Substitutions in a minibinder against a phage NAT_SF domain protein

The target was the NAT_SF domain containing protein from an uncultured Caudovirales phage.

Target sequence: MTKYRNPTAEDLPEIVRLAKEMHAETSFRTLSFDEAKSAAEIMACMINPTNFVCIAEDKGHLVGLVSVYLTTPYFSNDKVVYDHIWYVSKEARGSLVGSRLLKYVSQWATLQEAKAVFLTLGSDINADRVGKLAELHGYHLLGGFYRKDIENG

Starting binder sequence: SMTAEEIAREALEQYREVARNRDMDESLEKIAEVFKFVKKHADTLFNALMAGEGIISDPAELVDLLNLLIFIFSGPKWEKLKKLKAEVEAS

Predicted complex (target, then binder):
């Protein structure tokens, strides 16, 4: 049975592993992945009350992760939530893990009295499946994400 | 009635208990309780912090309390706490 829980410091190595897996699967793979920096940033998210981190554990190892943060847009005092990470490992895809992680994000956002939750990250390889899962949870597509690589000679 | 110091310490202790819950459903129920407690005592905490009262002596714990307040509450009143947080972090 998959368990959903707060991470502890002991979970950090596996959380970094999941983040590295996600990085390798997305367009971000062309940017370097620094394990020490990633670990420090994830740790800060785990202890900051404006962040919400939930891990999915199955058979003694982590199979999913969500990390989101509360903020206000530059033009408003309305609270909104943005994701840092929403990732389900390959072996857990097709399960309820992604759905359950989004449910917990929605519950947390409701408690924070947020007006909206934005999902800005996803896997390039599975963009259609990730988008359909989000739509089942009440999200709607707002637009795309454009990137320009800067050439430094 | 509770003093501002007692309220601040209780809020931090309750929030730390959130992390001890090994089940996310229980953790979210505890978070709801903490937010209700903090909202009930919000003005007391705000006034004590603005008056410079030393309700939390440990700088790391004070930053934790300020983070909790800044993000439970939005608006111009609570934006003043961001400046206080920056001053504590710089010291």
């Amino acid at each position: 049975m998959t368990k959903y829980r707060n991470p502890t410091a002991e979970d950090l190595p596996e959380i970094v592993r999941l983040a590295k897996e996600m990085h390798a699967e997305t367009s971000f793979r062309t940017l370097s992945f620094d394990e020490a920096k990633s670990a420090a940033e994830i740790m800060a998210c785990m202890i900051n009350p404006t962040n919400f981190v939930c891990i999915a554990e199955d058979k003694g190892h982590l199979v999913g992760l969500v990390s989101v943060y509360l903020t206000t847009p530059y033009f408003s005092n309305d609270k909104v939530v943005y994701d840092h990470i929403w990732y389900v490992s390959k072996e857990a895809r097709g399960s309820l893990v992604g759905s359950r992680l989004l449910k917990y994000v929605s519950q947390w956002a409701t408690l924070q009295e947020a007006k909206a939750v934005f999902l800005t990250l996803g896997s390039d390889i599975n963009a259609d499946r990730v988008g359909k899962l989000a739509e089942l949870h009440g999200y709607h597509l707002l637009g795309g994400f454009y990137r320009k690589d800067i050439e430094n000679g | 009635s509770m003093t501002a110091e007692e309220i601040a310490r209780e809020a931090l202790e309750q929030y730390r208990e959130v992390a001890r819950n090994r089940d996310m459903d229980e953790s979210l129920e505890k978070i709801a309780e903490v937010f209700k407690f903090v909202k009930k005592h919000a003005d007391t905490l705000f006034n004590a912090l603005m008056a410079g009262e030393g309700i939390i002596s440990d700088p790391a714990e004070l930053v934790d309390l300020l983070n909790l307040l800044i993000f439970i509450f939005s608006g111009p009143k609570w934006e003043k706490l961001k400046k206080l947080k920056a001053e504590v972090e710089a010291s």

All structures and binding outcomes described here were computed, and none was measured in an assay.

With alanine in place of the binder's Asp23, predicted binding to the target was sharply reduced. In the starting design, this loop residue only grazed the target's Tyr4, yet the candidate could not be placed on the target with confidence. So slight a contact did not explain so large a loss. The starting design remained the incumbent.

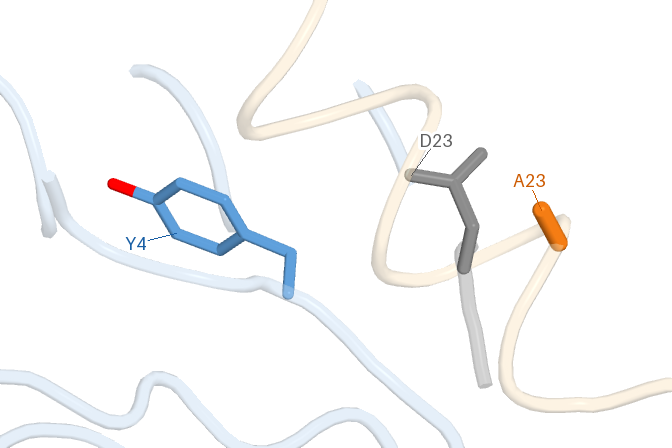
Alanine (orange) in place of Asp23 (gray), overlaid on the incumbent's pose, with the target's Tyr4 in blue. Throughout, dashed lines are the polar contacts of just the one model drawn; the description keeps to bonds found in a majority of the models.

Applied to the binder's second helix, valine in place of Met24 was predicted to be highly detrimental to binding. Methionine made a backbone-to-backbone hydrogen bond with the target's Tyr4 and nestled among its Tyr4, Arg5, Asn6, Phe52, Cys54 and Tyr104. The candidate had no reliable bound arrangement and was dropped. Short, branched valine probably could not reproduce the fit of a long, flexible side chain.

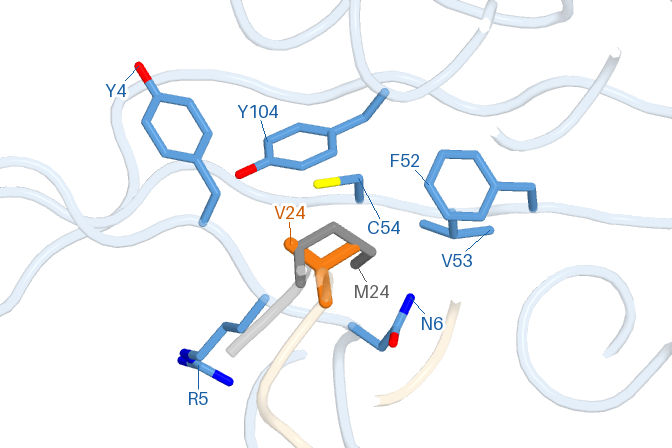
Valine in place of Met24, with target residues including Tyr4, Phe52, Cys54 and Tyr104.

The substitution of tyrosine in place of Met24 greatly reduced predicted affinity. No credible complex emerged, and methionine was kept. Tyrosine has the reach that valine lacks, but its rigid ring and polar hydroxyl may have suited the space between the target's Tyr4, Phe52 and Tyr104 poorly.

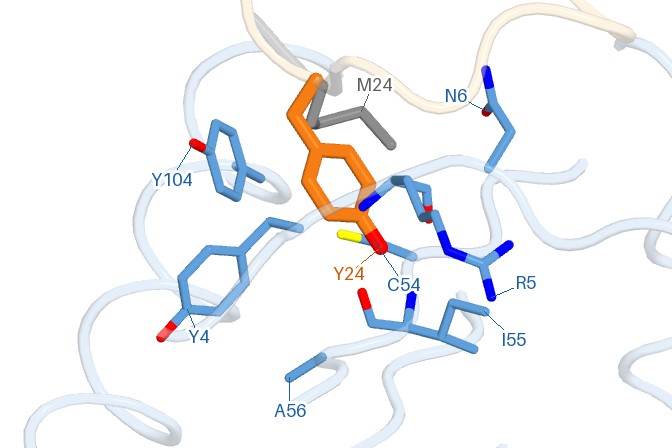
Tyrosine in place of Met24, overlaid on the incumbent's pose near the target's Tyr4, Asn6, Cys54 and Tyr104.

When valine was tried in place of Asp25, modelled binding dropped steeply. This second-helix aspartate both lay against the target's Tyr104 and hydrogen-bonded to it. A valine side chain cannot form such a bond and is not a favorable helix former, either of which might explain why the candidate's placement was uncertain. Aspartate was retained.

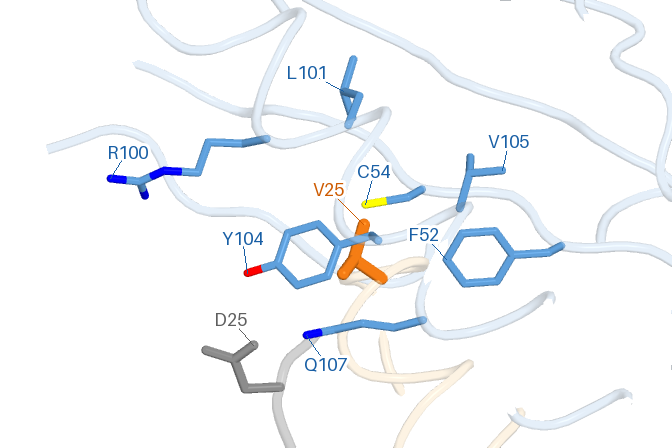
Valine in place of Asp25, overlaid on the incumbent's pose near the target's Arg100, Leu101, Tyr104 and Gln107.

Binding with tyrosine in place of Leu28 was predicted to be severely impaired. From the second helix, leucine rested against Tyr104, Gln107 and Trp108 on a target helix. The candidate gave no dependable pose and was set aside. A larger, partly polar ring was plausibly hard to accommodate where the helices met.

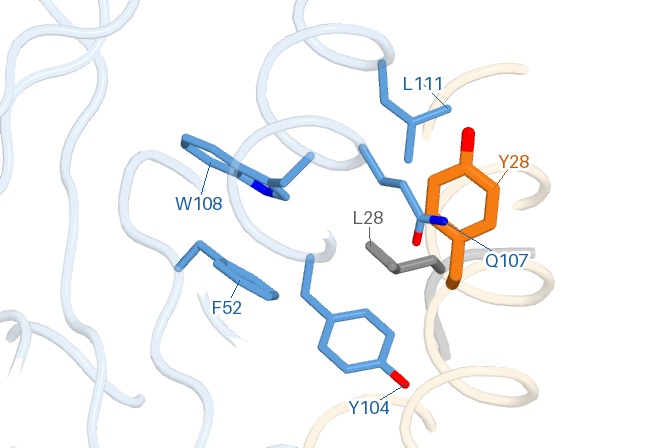
Tyrosine in place of Leu28, with the target's Phe52, Tyr104, Gln107, Trp108 and Leu111.

With phenylalanine in place of Met24, computed binding was much reduced. The bound arrangement was again unresolved, and the incumbent stood. Because phenylalanine lacks a hydroxyl, that group alone could not account for the tyrosine result. Taken together, the variants suggested that the site around the target's Phe52 and Cys54 favored a slender, flexible chain, and that hydrophobicity was not enough.

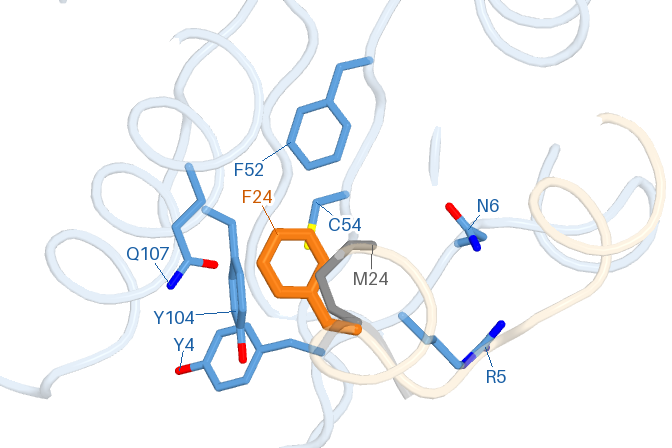
Phenylalanine in place of Met24, overlaid on the incumbent's pose near the target's Tyr4, Phe52, Cys54 and Tyr104.

Applied to the second helix, arginine in place of Phe35 was predicted to be highly beneficial for binding. Phenylalanine had simply leaned on the target's Leu111 and Gln112. Arginine kept that packing and added hydrogen bonds to the Leu111 backbone and to Gln112, as well as a salt bridge to the target's Glu113, although it came near the target's likewise positive Lys79. The end of this target helix apparently rewarded a hydrogen-bond donor. Elsewhere, the binder's Leu28, Ile31 and Asn67 gained contact with the target's Phe52, Trp108 and Thr50, respectively, while the binder's Ile72 lost its backbone hydrogen bond to Lys79. This candidate became the incumbent.

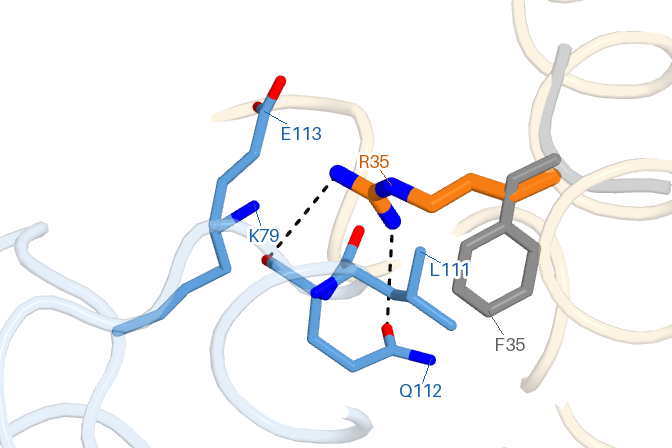
Arginine in place of Phe35, with the target's Lys79, Leu111, Gln112 and Glu113.

The substitution of isoleucine in place of Asp64, in the third helix, enhanced predicted affinity. Aspartate had scarcely reached the target's Ile47 and Pro49, whereas isoleucine settled against Pro49, and the binder's Tyr15 gained packing with Ile47. This nonpolar patch presumably suited a hydrocarbon side chain better than a charged one, which is costly to remove from water. Ile64 was carried forward with Arg35.

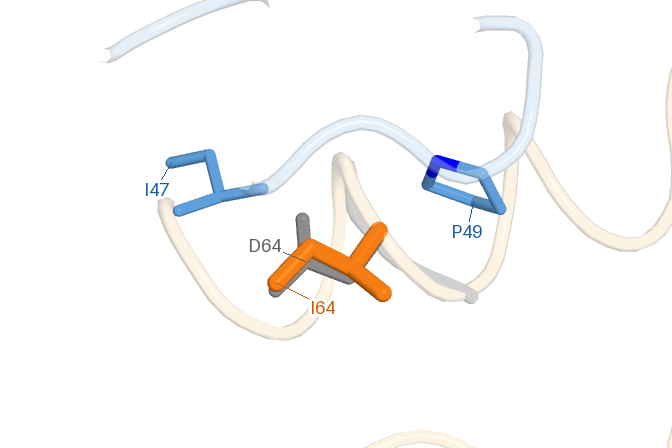
Isoleucine in place of Asp64, with the target's Ile47 and Pro49.

When leucine was tried in place of Asn21, modelled binding held steady. This residue, in the loop between the binder's first and second helices, had hydrogen-bonded through its backbone to the target's Asn6. Leucine made no consistent target contact, which suggested that the bond was dispensable. The substitution was not kept.

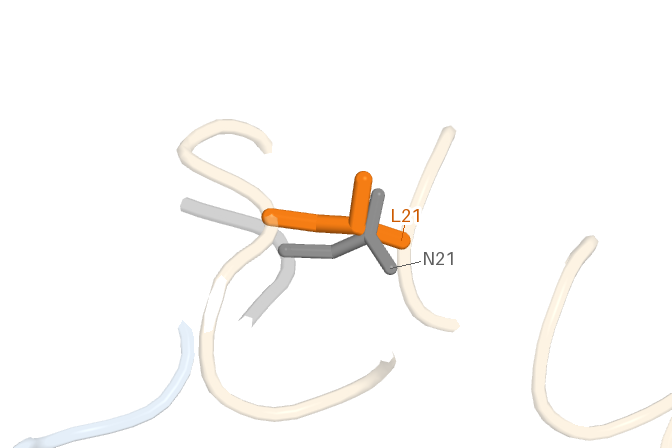
Leucine in place of Asn21, with no target residue near enough to be drawn.

Binding with glutamine in place of Arg35 was predicted to be preserved. Glutamine retained the hydrogen bonds to the target's Leu111 backbone and Gln112, but gave up the packing there and the salt bridge to Glu113, and it removed the like-charge pairing with Lys79. The binder also lost Asn21's bond to the target's Asn6 and Leu28's contact with Leu111. The shared hydrogen bonds therefore seemed more important than the positive charge, whose attraction and repulsion may have partly cancelled. Arg35 stayed.

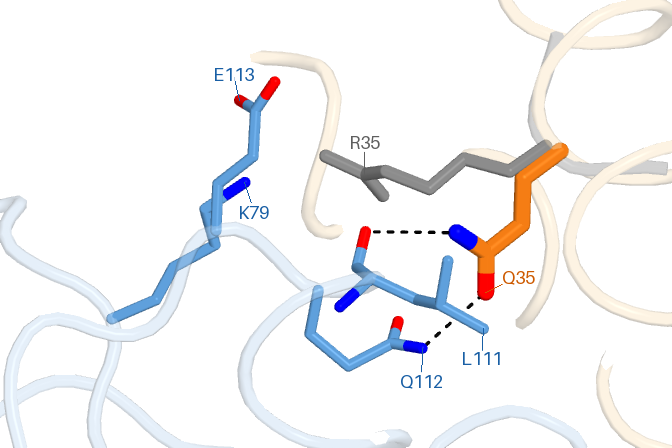
Glutamine in place of Arg35, with the target's Lys79, Leu111, Gln112 and Glu113.

With threonine in place of Val18, in the first helix, computed binding was essentially unchanged. Both residues hydrogen-bonded to the target's Asn6 through the backbone, so exchanging similarly shaped side chains probably mattered little. The binder's Arg35 lost its hydrogen bond to the target's Gln112 at no evident cost. The incumbent was retained.

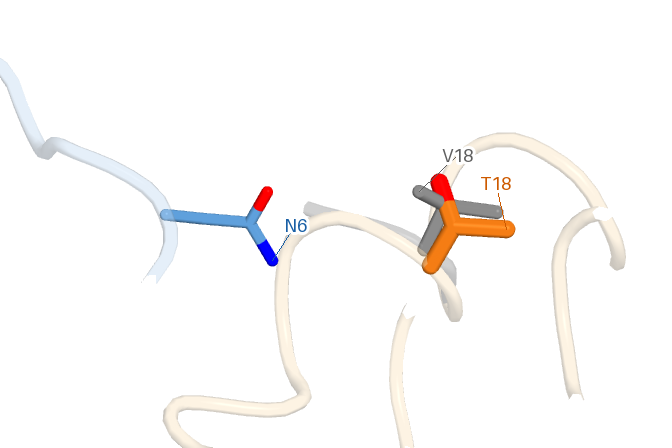
Threonine in place of Val18, with the target's Asn6.

Applied to the third helix, tyrosine in place of Phe71 was predicted to be neutral for binding. Either ring lay across the target's Thr50, Leu70, Thr71, Thr72 and Lys79. Tyrosine added a backbone hydrogen bond to Lys79, while the bond from the binder's Arg35 to the target's Gln112 disappeared. The hydroxyl offered no apparent advantage, and the candidate was not adopted.

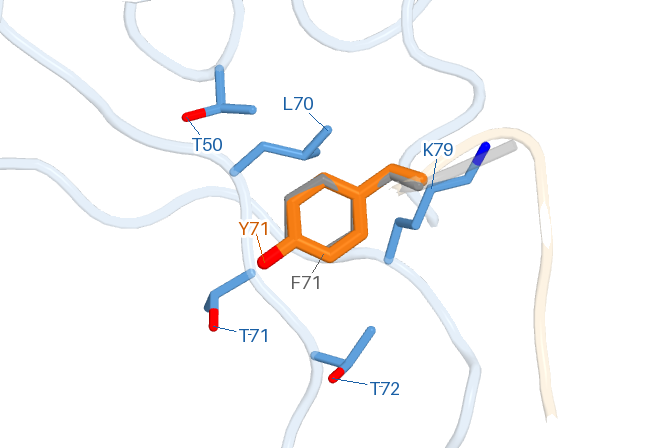
Tyrosine in place of Phe71, with the target's Thr50, Leu70, Thr71, Thr72 and Lys79.

The substitution of alanine in place of Phe71 enhanced predicted affinity. Of the ring's packing partners, alanine kept only the target's Thr50, but the backbones of the binder's Ala71 and Ile72 now hydrogen-bonded to the target's Lys79. The binder's Ser74 also met Lys79, and its Lys82 hydrogen-bonded to the target's Thr72. In exchange, the binder's Tyr15 lost its packing and hydrogen bond with the target's Ile47, and the binder's Leu28 left the target's Phe52. Removing the ring may have let the end of the third helix sit closer to the target. This candidate became the incumbent.

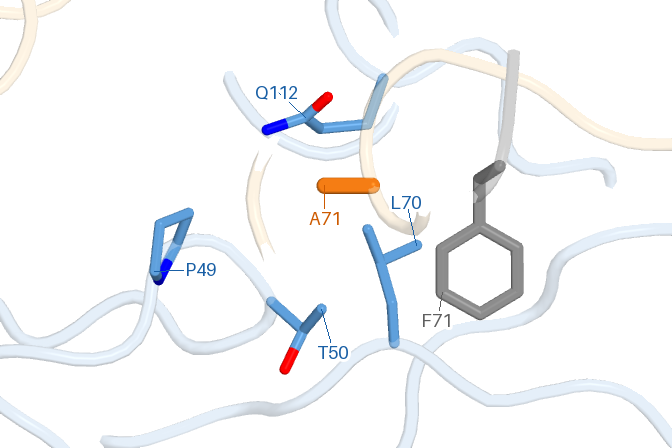
Alanine in place of Phe71, with the earlier binder overlaid on the new pose near the target's Pro49, Thr50, Leu70 and Gln112.

When histidine was tried in place of Asn21, modelled binding stayed level. The loop's backbone hydrogen bond to the target's Asn6 persisted, consistent with a side chain that contributed little to the interface. Asparagine was kept.

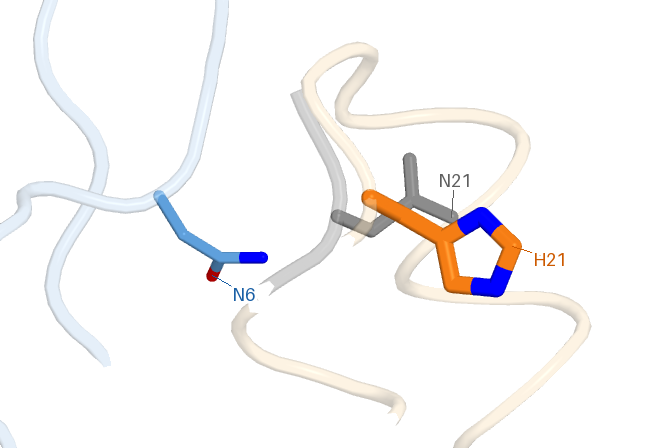
Histidine in place of Asn21, with the target's Asn6.

Binding with leucine in place of Ile64 was predicted to be maintained. Both isomers sat against the target's Pro49. Nearby, the binder's Ala71 gained contact with that proline, and its Asn67 lost contact with the target's Thr50. Nonpolar character appeared to count for more here than the position of the branch. Isoleucine remained.

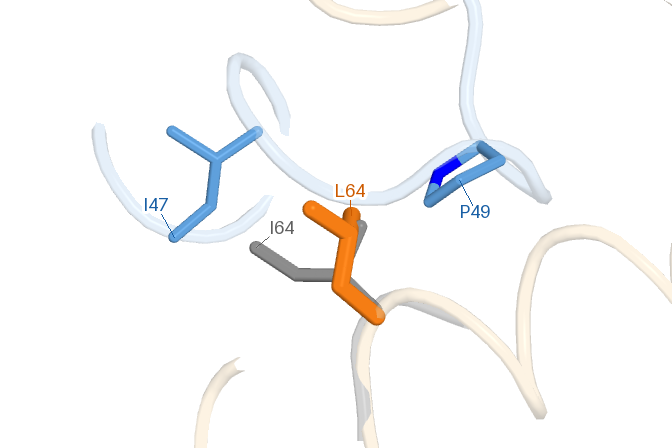
Leucine in place of Ile64, with the target's Ile47 and Pro49.

With threonine in place of Asn21, computed binding was about the same. The backbone hydrogen bond to the target's Asn6 survived, the binder's Arg22 added a backbone-to-backbone bond to that residue, and the binder's Tyr15 regained its interactions with the target's Ile47. The binder's Asn67 and Ala71 lost their packing against the target's Thr50, and its Arg35 no longer lay close to the target's Lys79. These shifts brought no net advantage, and the incumbent stood.

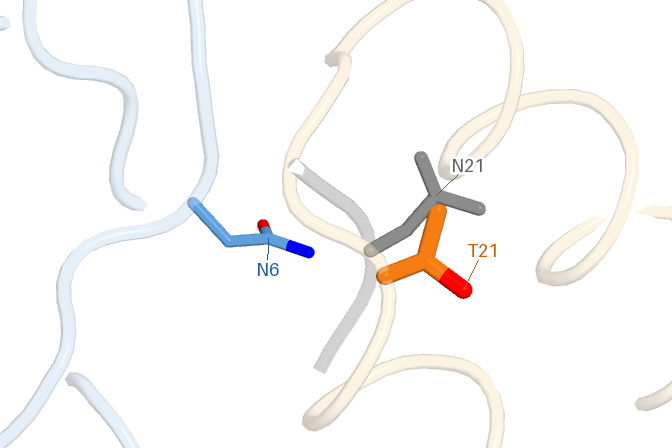
Threonine in place of Asn21, with the target's Asn6.

The best design overall carried arginine in place of Phe35, isoleucine in place of Asp64 and alanine in place of Phe71. It was predicted to bind far better than the starting design, and its interface was modelled with confidence.

Final binder sequence: SMTAEEIAREALEQYREVARNRDMDESLEKIAEVRKFVKKHADTLFNALMAGEGIISDPAELVILLNLLIAIFSGPKWEKLKKLKAEVEAS

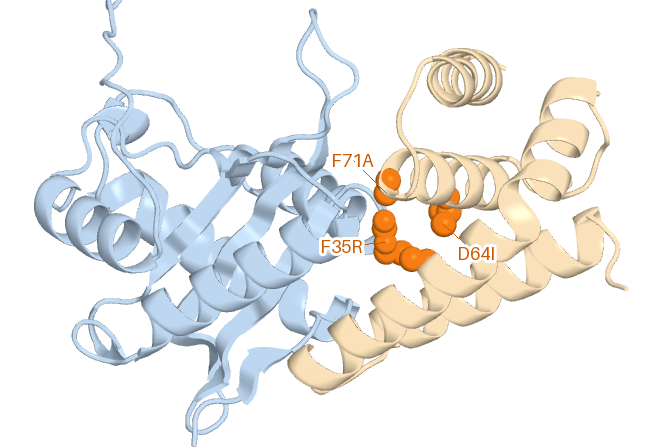
The final complex, with the target in pale blue, the binder in pale orange and the substituted side chains Arg35, Ile64 and Ala71 as orange spheres.

The predictions favored a binder anchored by its second helix. That meant flexible methionine at position 24 among the target's Tyr4, Phe52, Cys54 and Tyr104, hydrogen-bonding aspartate at 25 beside Tyr104, and leucine at 28 against the helix bearing the target's Trp108. Binder position 35 did best with a hydrogen-bond donor, arginine or glutamine, facing the target's Leu111 backbone and Gln112. On the third helix, the predictions favored isoleucine or leucine at 64 against the target's Pro49, and small alanine at 71, where the binder's backbone engaged the target's Lys79. Binder positions 18 and 21 tolerated the substitutions tried. The choices to avoid were valine or an aromatic ring at 24, valine at 25, tyrosine at 28 and, for reasons the contacts left unclear, alanine at 23, along with phenylalanine at 35, aspartate at 64 and a bulky ring at 71.